The target was a bacterial methionine--tRNA ligase, possibly a single domain of it.

Target sequence: MITIDDFSKVEFKVGTVLEAEEVPGSDKLIKQIVDFGDEKRQILSGIKQWYKPKQLTGKQFVYVTNLEPRTMMGLQSQGMLLCADGKKPIPLKPSSKVPPGSKIR

Starting nanobody, numbered sequentially along the chain: QVQLVESGGGLVQAGGSLRLSCVVSGSISGDTETGWYRQAPGKQRELVAAIDSDGNTNYVDSVKGRFTISKDNAKKTVYLQMNSLKPEDTADYFCNLIIFGRYIQDVWGQGTQVTVSS

Here is the predicted structure of the unmutated complex.
Amino acid sequence: MITIDDFSKVEFKVGTVLEAEEVPGSDKLIKQIVDFGDEKRQILSGIKQWYKPKQLTGKQFVYVTNLEPRTMMGLQSQGMLLCADGKKPIPLKPSSKVPPGSKIR
Amino acid sequence: QVQLVESGGGLVQAGGSLRLSCVVSGSISGDTETGWYRQAPGKQRELVAAIDSDGNTNYVDSVKGRFTISKDNAKKTVYLQMNSLKPEDTADYFCNLIIFGRYIQDVWGQGTQVTVSS
Repeated sequence: MITIDDFSKVEFKVGTVLEAEEVPGSDKLIKQIVDFGDEKRQILSGIKQWYKPKQLTGKQFVYVTNLEPRTMMGLQSQGMLLCADGKKPIPLKPSSKVPPGSKIR
Repeated sequence: QVQLVESGGGLVQAGGSLRLSCVVSGSISGDTETGWYRQAPGKQRELVAAIDSDGNTNYVDSVKGRFTISKDNAKKTVYLQMNSLKPEDTADYFCNLIIFGRYIQDVWGQGTQVTVSS
């Protein structure tokens, strides 16, 4: 069991995918440029087996935005796309369109 | 818990060869992708070669035809065969492992120095 203080350590935001493309040399990664309103971030997600870049572009999803940046296949990733885990990872979406960068509570 | 140990670096004459090894220890829960990176003094770390979970490889242009990445799953080892070495290949070489489990994990080795003298 965690406390509300523990939960508050994670920063979640809604982001809008501006661009997406496959990562050369990876059979797992899709690169996204994600708009959070006041900034844009490059984020890599291991969803290539189930999704094509065009299926992500223009859509809004929920991201963790306060993880340490990671280098994958020579590229920086500045966040984590949240998915319902299972047979196929299903990205989490707001139920209605919201401003990019909307916080999660 | 997952650790990488690089070996095989050293001093070599231009035109020579070296084989770097990256031994993976610990439990791996998912498919992996592995890359060799290098960092010369005053420069940023750059990807040199990568091998994905299916064994497909990718190389930076400056090493194509000279370097070969390969893996031995039974030994949990990834290799970088470096042939026709040039002084510009002088750098610290780092192994990186990406594990595609429930969460993506990335692990770095400590690096091994390659020095190519003219």

All structures and binding outcomes described here were computed, not measured.

The first design changed the binder's D to K at position 54, in CDR2, and F to Y at position 100, in CDR3. It was a keeper, predicted to bind better, and became the parent sequence. D54 had sat near the target's D27, acid against acid, whereas K54 packed against it, presumably relieving repulsion. Y100 kept the phenylalanine's contacts with target K28 and L29 but left G46. Neither substitution could be credited alone.

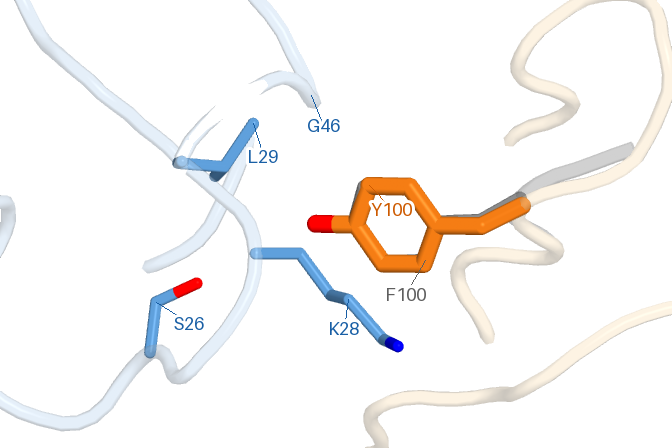
F to Y at position 100, with the old side chain gray, the new one orange, and target S26, K28, L29 and G46 blue. Here and below, any dashes link polar atoms that lie close in one sampled model; the text counts only contacts that most of the models share.

With D to E at position 52 and S to G at position 53, both in CDR2, predicted binding was much weaker. The longer E52 reached the backbone of target S26 but still held a negative charge near D27. Glycine gave up the hydrogen bonds S53 had made to that aspartate, probably a costly loss.

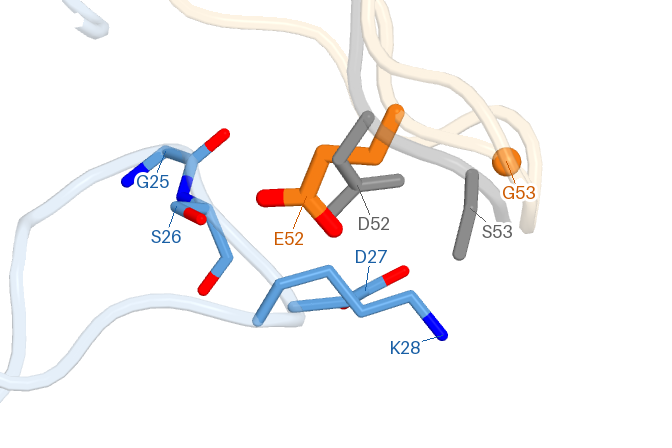
D to E at position 52 and S to G at position 53, beside target G25 through K28.

Changing E to I at position 33, in CDR1, and D to F at position 52 likely made a far looser binder. E33 had hydrogen-bonded to target S26 and the D27 backbone, which isoleucine's side chain cannot do. The nanobody docked differently, its I33 meeting the target's own I33, and its F52 lying on target L18 and E19.

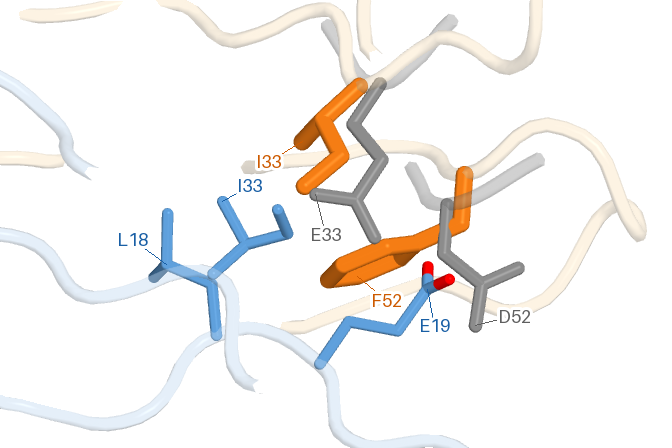
E to I at position 33 and D to F at position 52 near target L18, E19 and I33, with the old binder laid onto the new pose.

For E to F at position 33 with I to V at position 104, in CDR3, the modelled interface was much poorer. No reliable placement emerged. Losing E33's hydrogen bonds again seemed a plausible cause, though valine also shortened a side chain that had rested on target R70 and M72.

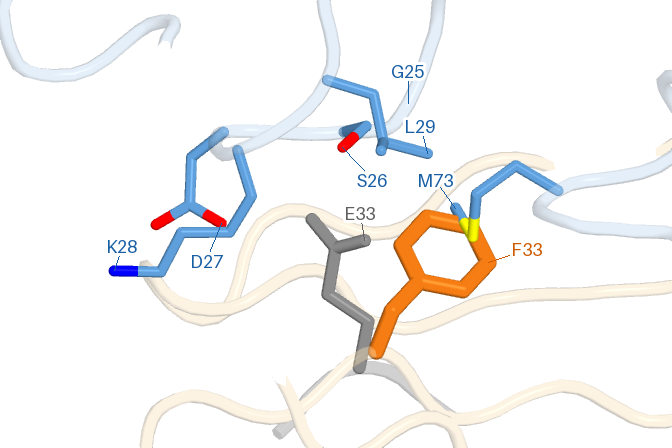
E to F at position 33, laid onto the earlier pose, with target G25 through L29 and M73.

The variant with R to Q at position 102 and D to G at position 106, both in CDR3, was dropped, predicted to bind far worse. R102 had only grazed target D85, while D106 had formed a salt bridge with R70. Neither replacement held a contact, and the binder's A50 also slipped off target M73.

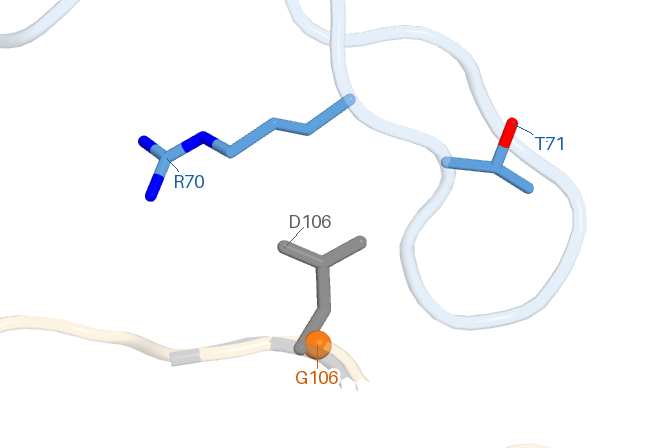
D to G at position 106, near target R70 and T71.

After I to L at position 98, in CDR3, and D to S at position 106, predicted binding was stronger, and both were carried forward. Leucine lay on target M72 and M73 as isoleucine had, while serine only brushed R70 and T71. The contacts did not explain the gain, but the R70 salt bridge was evidently dispensable.

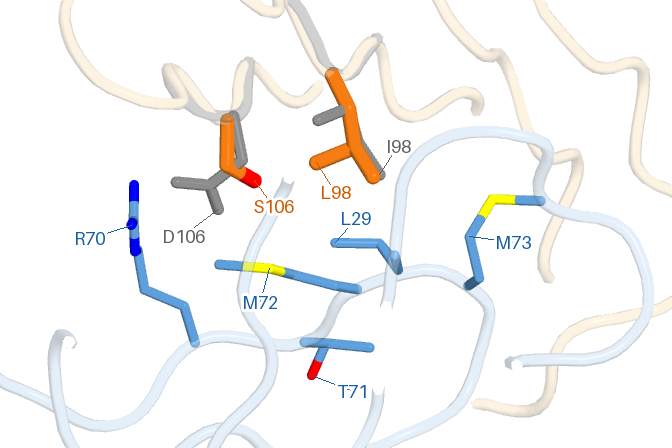
I to L at position 98 and D to S at position 106, with target L29 and R70 through M73.

Changing N to D at position 96 and Y to W at position 103, both in CDR3, was expected to loosen binding greatly. N96 had skimmed target T71, and Y103 had rested on M80. The binder shifted to another pose, with D96 paired with target R70 and W103 against D85, so the new salt bridge came at the expense of the original fit.

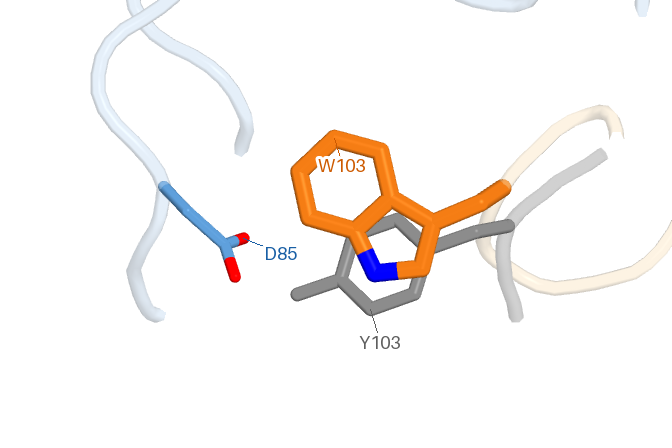
Y to W at position 103 near target D85, with the old binder laid onto the new pose.

With the reversions K to D at position 54 and L to I at position 98, the interface was computed to bind far worse. D54 again faced the target's D27, and the neighbouring S53 lost its backbone hydrogen bond there. I98 touched target M72 but not M73. Renewed repulsion was a reasonable suspect, though not isolated.

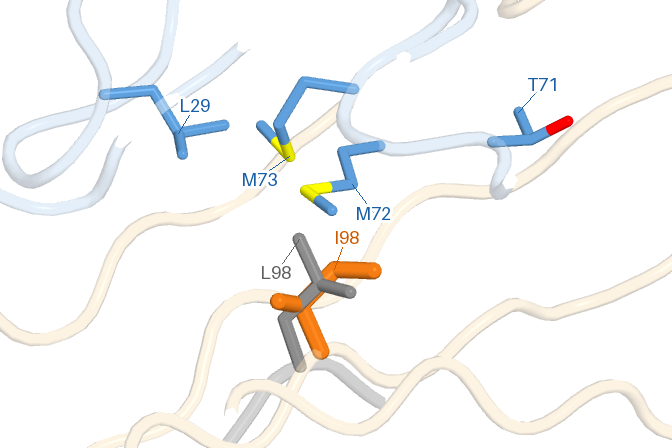
L to I at position 98, with target L29, T71, M72 and M73.

The design with E to Q at position 33 and Y to F at position 100 was predicted to bind worse and was set aside. Q33 still hydrogen-bonded to target S26 and D27, and F100 matched the tyrosine's packing on K28, L29 and G46. The damage may have been indirect, since the binder's S53 lost its backbone bond to D27 and L98 left M73.

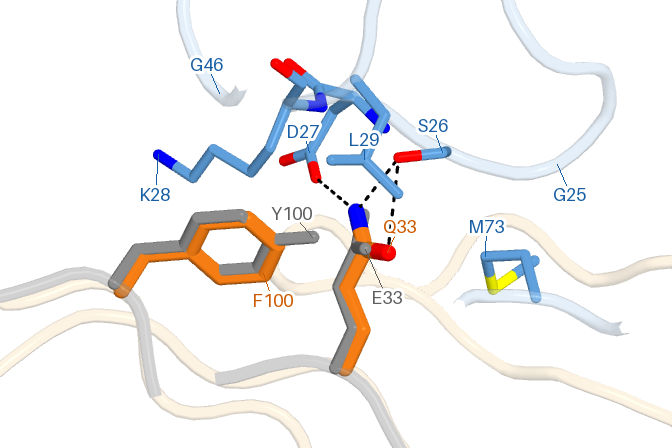
E to Q at position 33 and Y to F at position 100, with target G25 through L29, G46 and M73.

Following N to T at position 58, in CDR2, and Y to D at position 100, modelled binding was much weaker. T58 stayed on target G25. D100 gained a salt bridge with K28 but abandoned L29 and G46, and the binder's framework Y37 lost its hold on T71. Charge pairing apparently could not replace the ring's broad nonpolar surface.

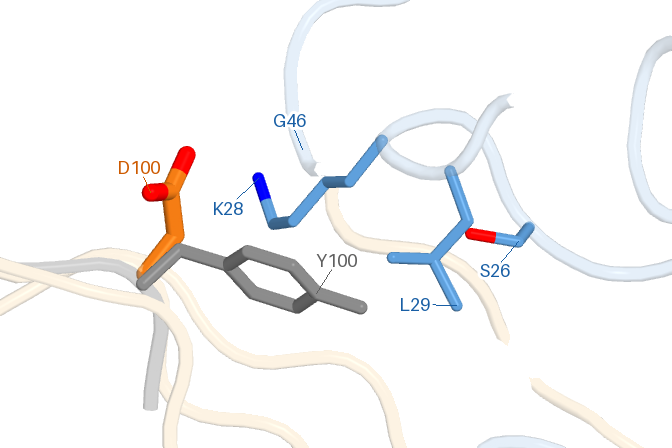
Y to D at position 100, with target S26, K28, L29 and G46.

Combining N to D at position 96 with I to M at position 104 likely gave a much looser binder than the parent sequence. I104 had packed on target M72 and bonded through its backbone to R70. The variant had no dependable pose, so the loss could not be traced to particular contacts.

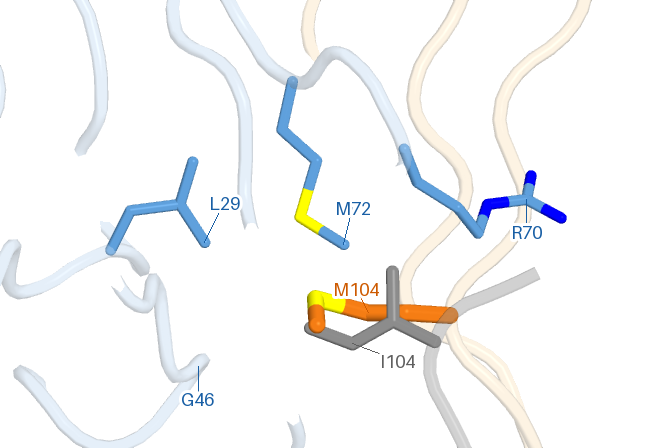
I to M at position 104, with target L29, G46, R70 and M72.

For G to S at position 30, in CDR1, and D to S at position 52, predicted binding was about the same, and the parent sequence stayed. Position 30 made no lasting contact either way. S52 replaced repulsion from target D27 with a hydrogen bond and also bonded to G25, backbone to backbone. Losses elsewhere, including the binder's D31 packing on target K28, may have offset this.

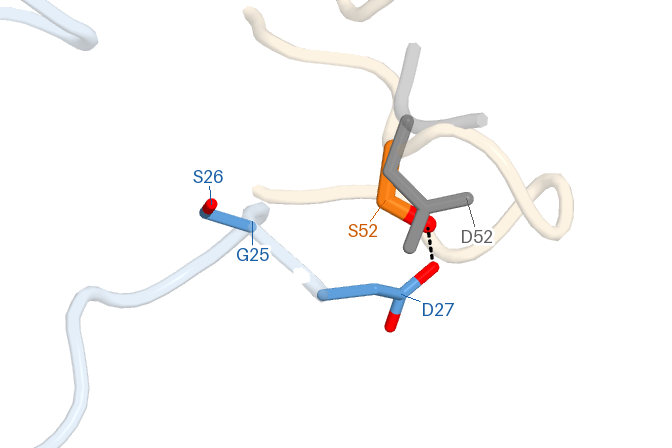
D to S at position 52, with target G25, S26 and D27.

The variant with D to V at position 52 and I to W at position 104 was discarded, predicted to bind far worse. It could not be placed with confidence. Valine offered the target's polar S26 and D27 no side-chain hydrogen bond, and tryptophan may have been too bulky beside M72.

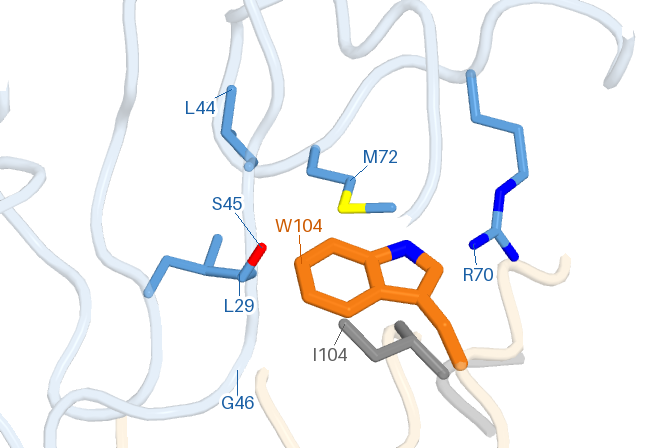
I to W at position 104, laid onto the earlier pose, with target L29, L44 through G46, R70 and M72.

After S to W at position 53 and Y to H at position 100, computed binding was much weaker. W53 leaned on target K28, forfeiting serine's hydrogen bonds to D27, while the smaller, more polar H100 kept K28 and L29 but missed G46. A new salt bridge from the binder's K54 to D27 did not compensate.

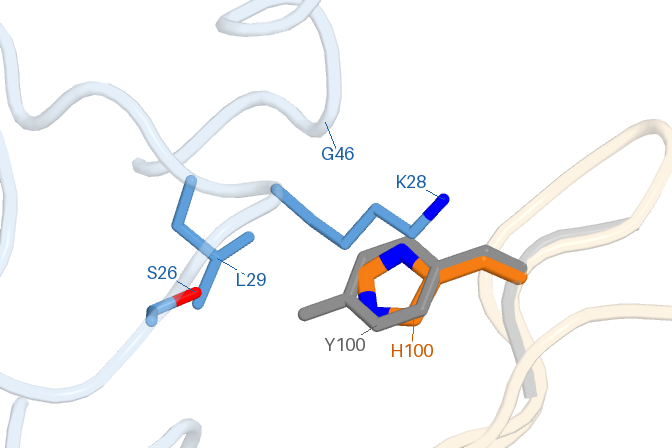
Y to H at position 100, with target S26, K28, L29 and G46.

Changing D to E at position 31, in CDR1, and Y to N at position 100 was expected to make a far looser binder. No trustworthy pose remained. Glutamate preserved the charge with which D31 had paired with target K28, so I suspected the missing ring more, although the extra length could also have mattered.

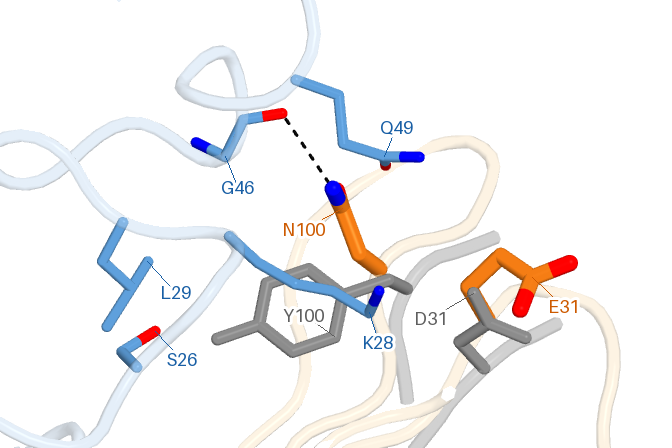
Y to N at position 100 and D to E at position 31, with target S26, K28, L29, G46 and Q49.

With L to V at position 98 and Y to F at position 100, the modelled interface bound about as well, and neither substitution was adopted. V98 kept target M72 but lost M73, while the binder's S106 gained a hydrogen bond to the T71 backbone. F100 covered the same residues as tyrosine, suggesting that the ring mattered more than the hydroxyl.

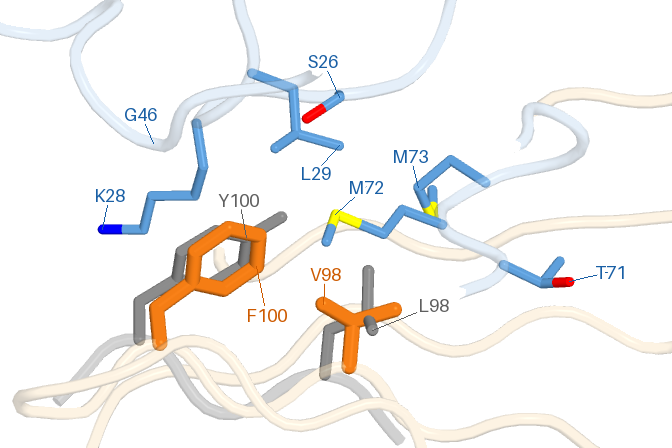
Y to F at position 100 and L to V at position 98, with target S26, K28, L29, G46 and T71 through M73.

The design with E to Q at position 33 and D to S at position 52 was rejected, predicted to bind far worse. Q33 left target S26, D27 and K28 for the G25 backbone and M73, and S52 lost steady contact. Since S52 had been tolerated alongside E33, the glutamate probably helped hold this target loop in register.

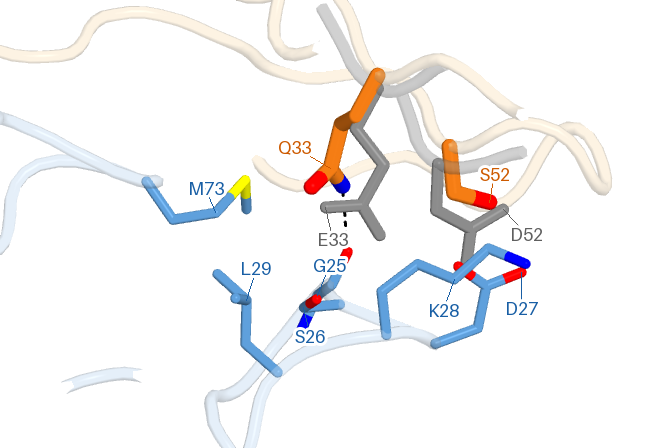
E to Q at position 33 and D to S at position 52, with target G25 through L29 and M73.

With Y to K at position 100 and I to Q at position 104, predicted binding was much weaker, and no convincing pose was found. Both substitutions put polar groups where the binder had covered nonpolar target residues, L29 and M72, and lysine may also have been repelled by target K28.

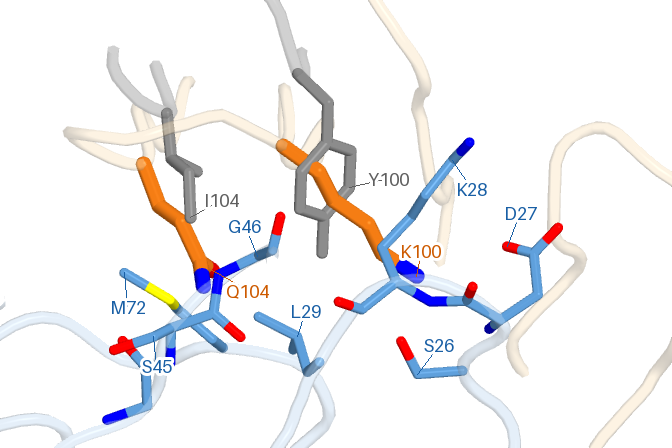
I to Q at position 104 and Y to K at position 100, laid onto the earlier pose, with target S26 through L29, L44 through G46 and M72.

Pairing D to S at position 52 with L to V at position 98 likely made a tighter binder, and both were kept. S52 hydrogen-bonded to target D27 instead of repelling it, and the binder's K54 added a backbone bond there. V98 held target M72 and S106 bonded to the T71 backbone, though several contacts with M73 were lost. Each substitution had appeared in a neutral design, so the gain seemed to depend on context.

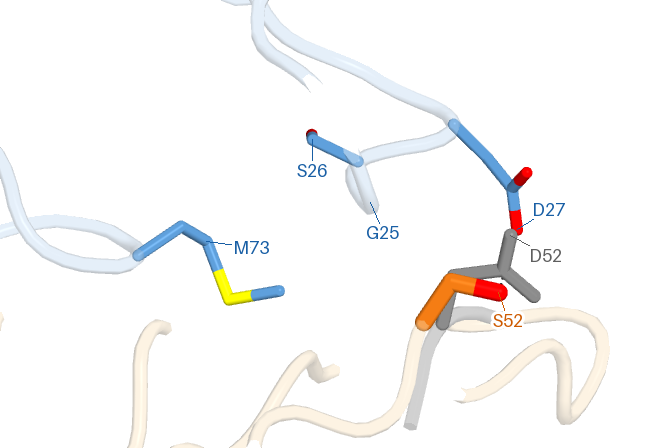
D to S at position 52, with target G25, S26, D27 and M73.

That design was the best overall, predicted to bind far better than the starting nanobody, with a confidently modelled interface. It carried S52, K54, V98, Y100 and S106.

Its sequence: QVQLVESGGGLVQAGGSLRLSCVVSGSISGDTETGWYRQAPGKQRELVAAISSKGNTNYVDSVKGRFTISKDNAKKTVYLQMNSLKPEDTADYFCNLVIYGRYIQSVWGQGTQVTVSS

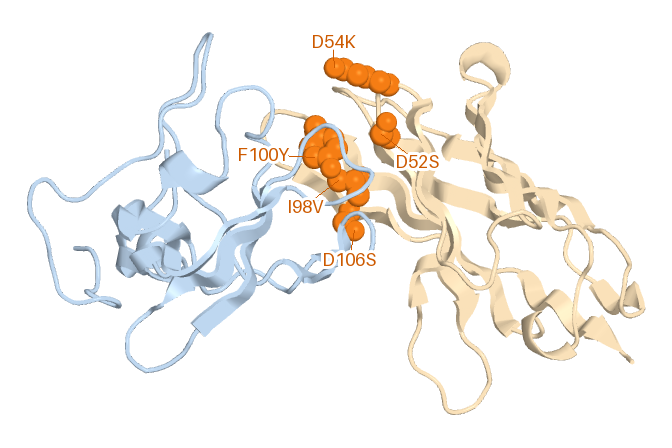
The whole final complex, with the target pale blue, the binder pale orange, and side chains differing from the start as orange spheres.

The predictions favored a binder that gripped two stretches of the target. Against S26 through L29, they favored small hydrogen-bonding serines at binder positions 52 and 53 and lysine rather than an acid at 54, all facing D27. Not every acid was a liability: D31 paired with target K28, and every design replacing E33 fared worse. Position 100 suited tyrosine or phenylalanine over K28 and L29.

Against target R70 through G74, they favored aliphatic side chains on M72, namely valine or leucine at binder position 98 and isoleucine at 104, with serine sufficient at 106. The binder's Y37, L47, A50 and W108 completed this surface but were never varied. Designs with bulky residues at 52 or 53, polar or charged replacements for the ring at 100, or any replacement at 104 were disfavored, and new salt bridges did not rescue a disturbed fit. Because substitutions always came in pairs, these preferences remained inferences.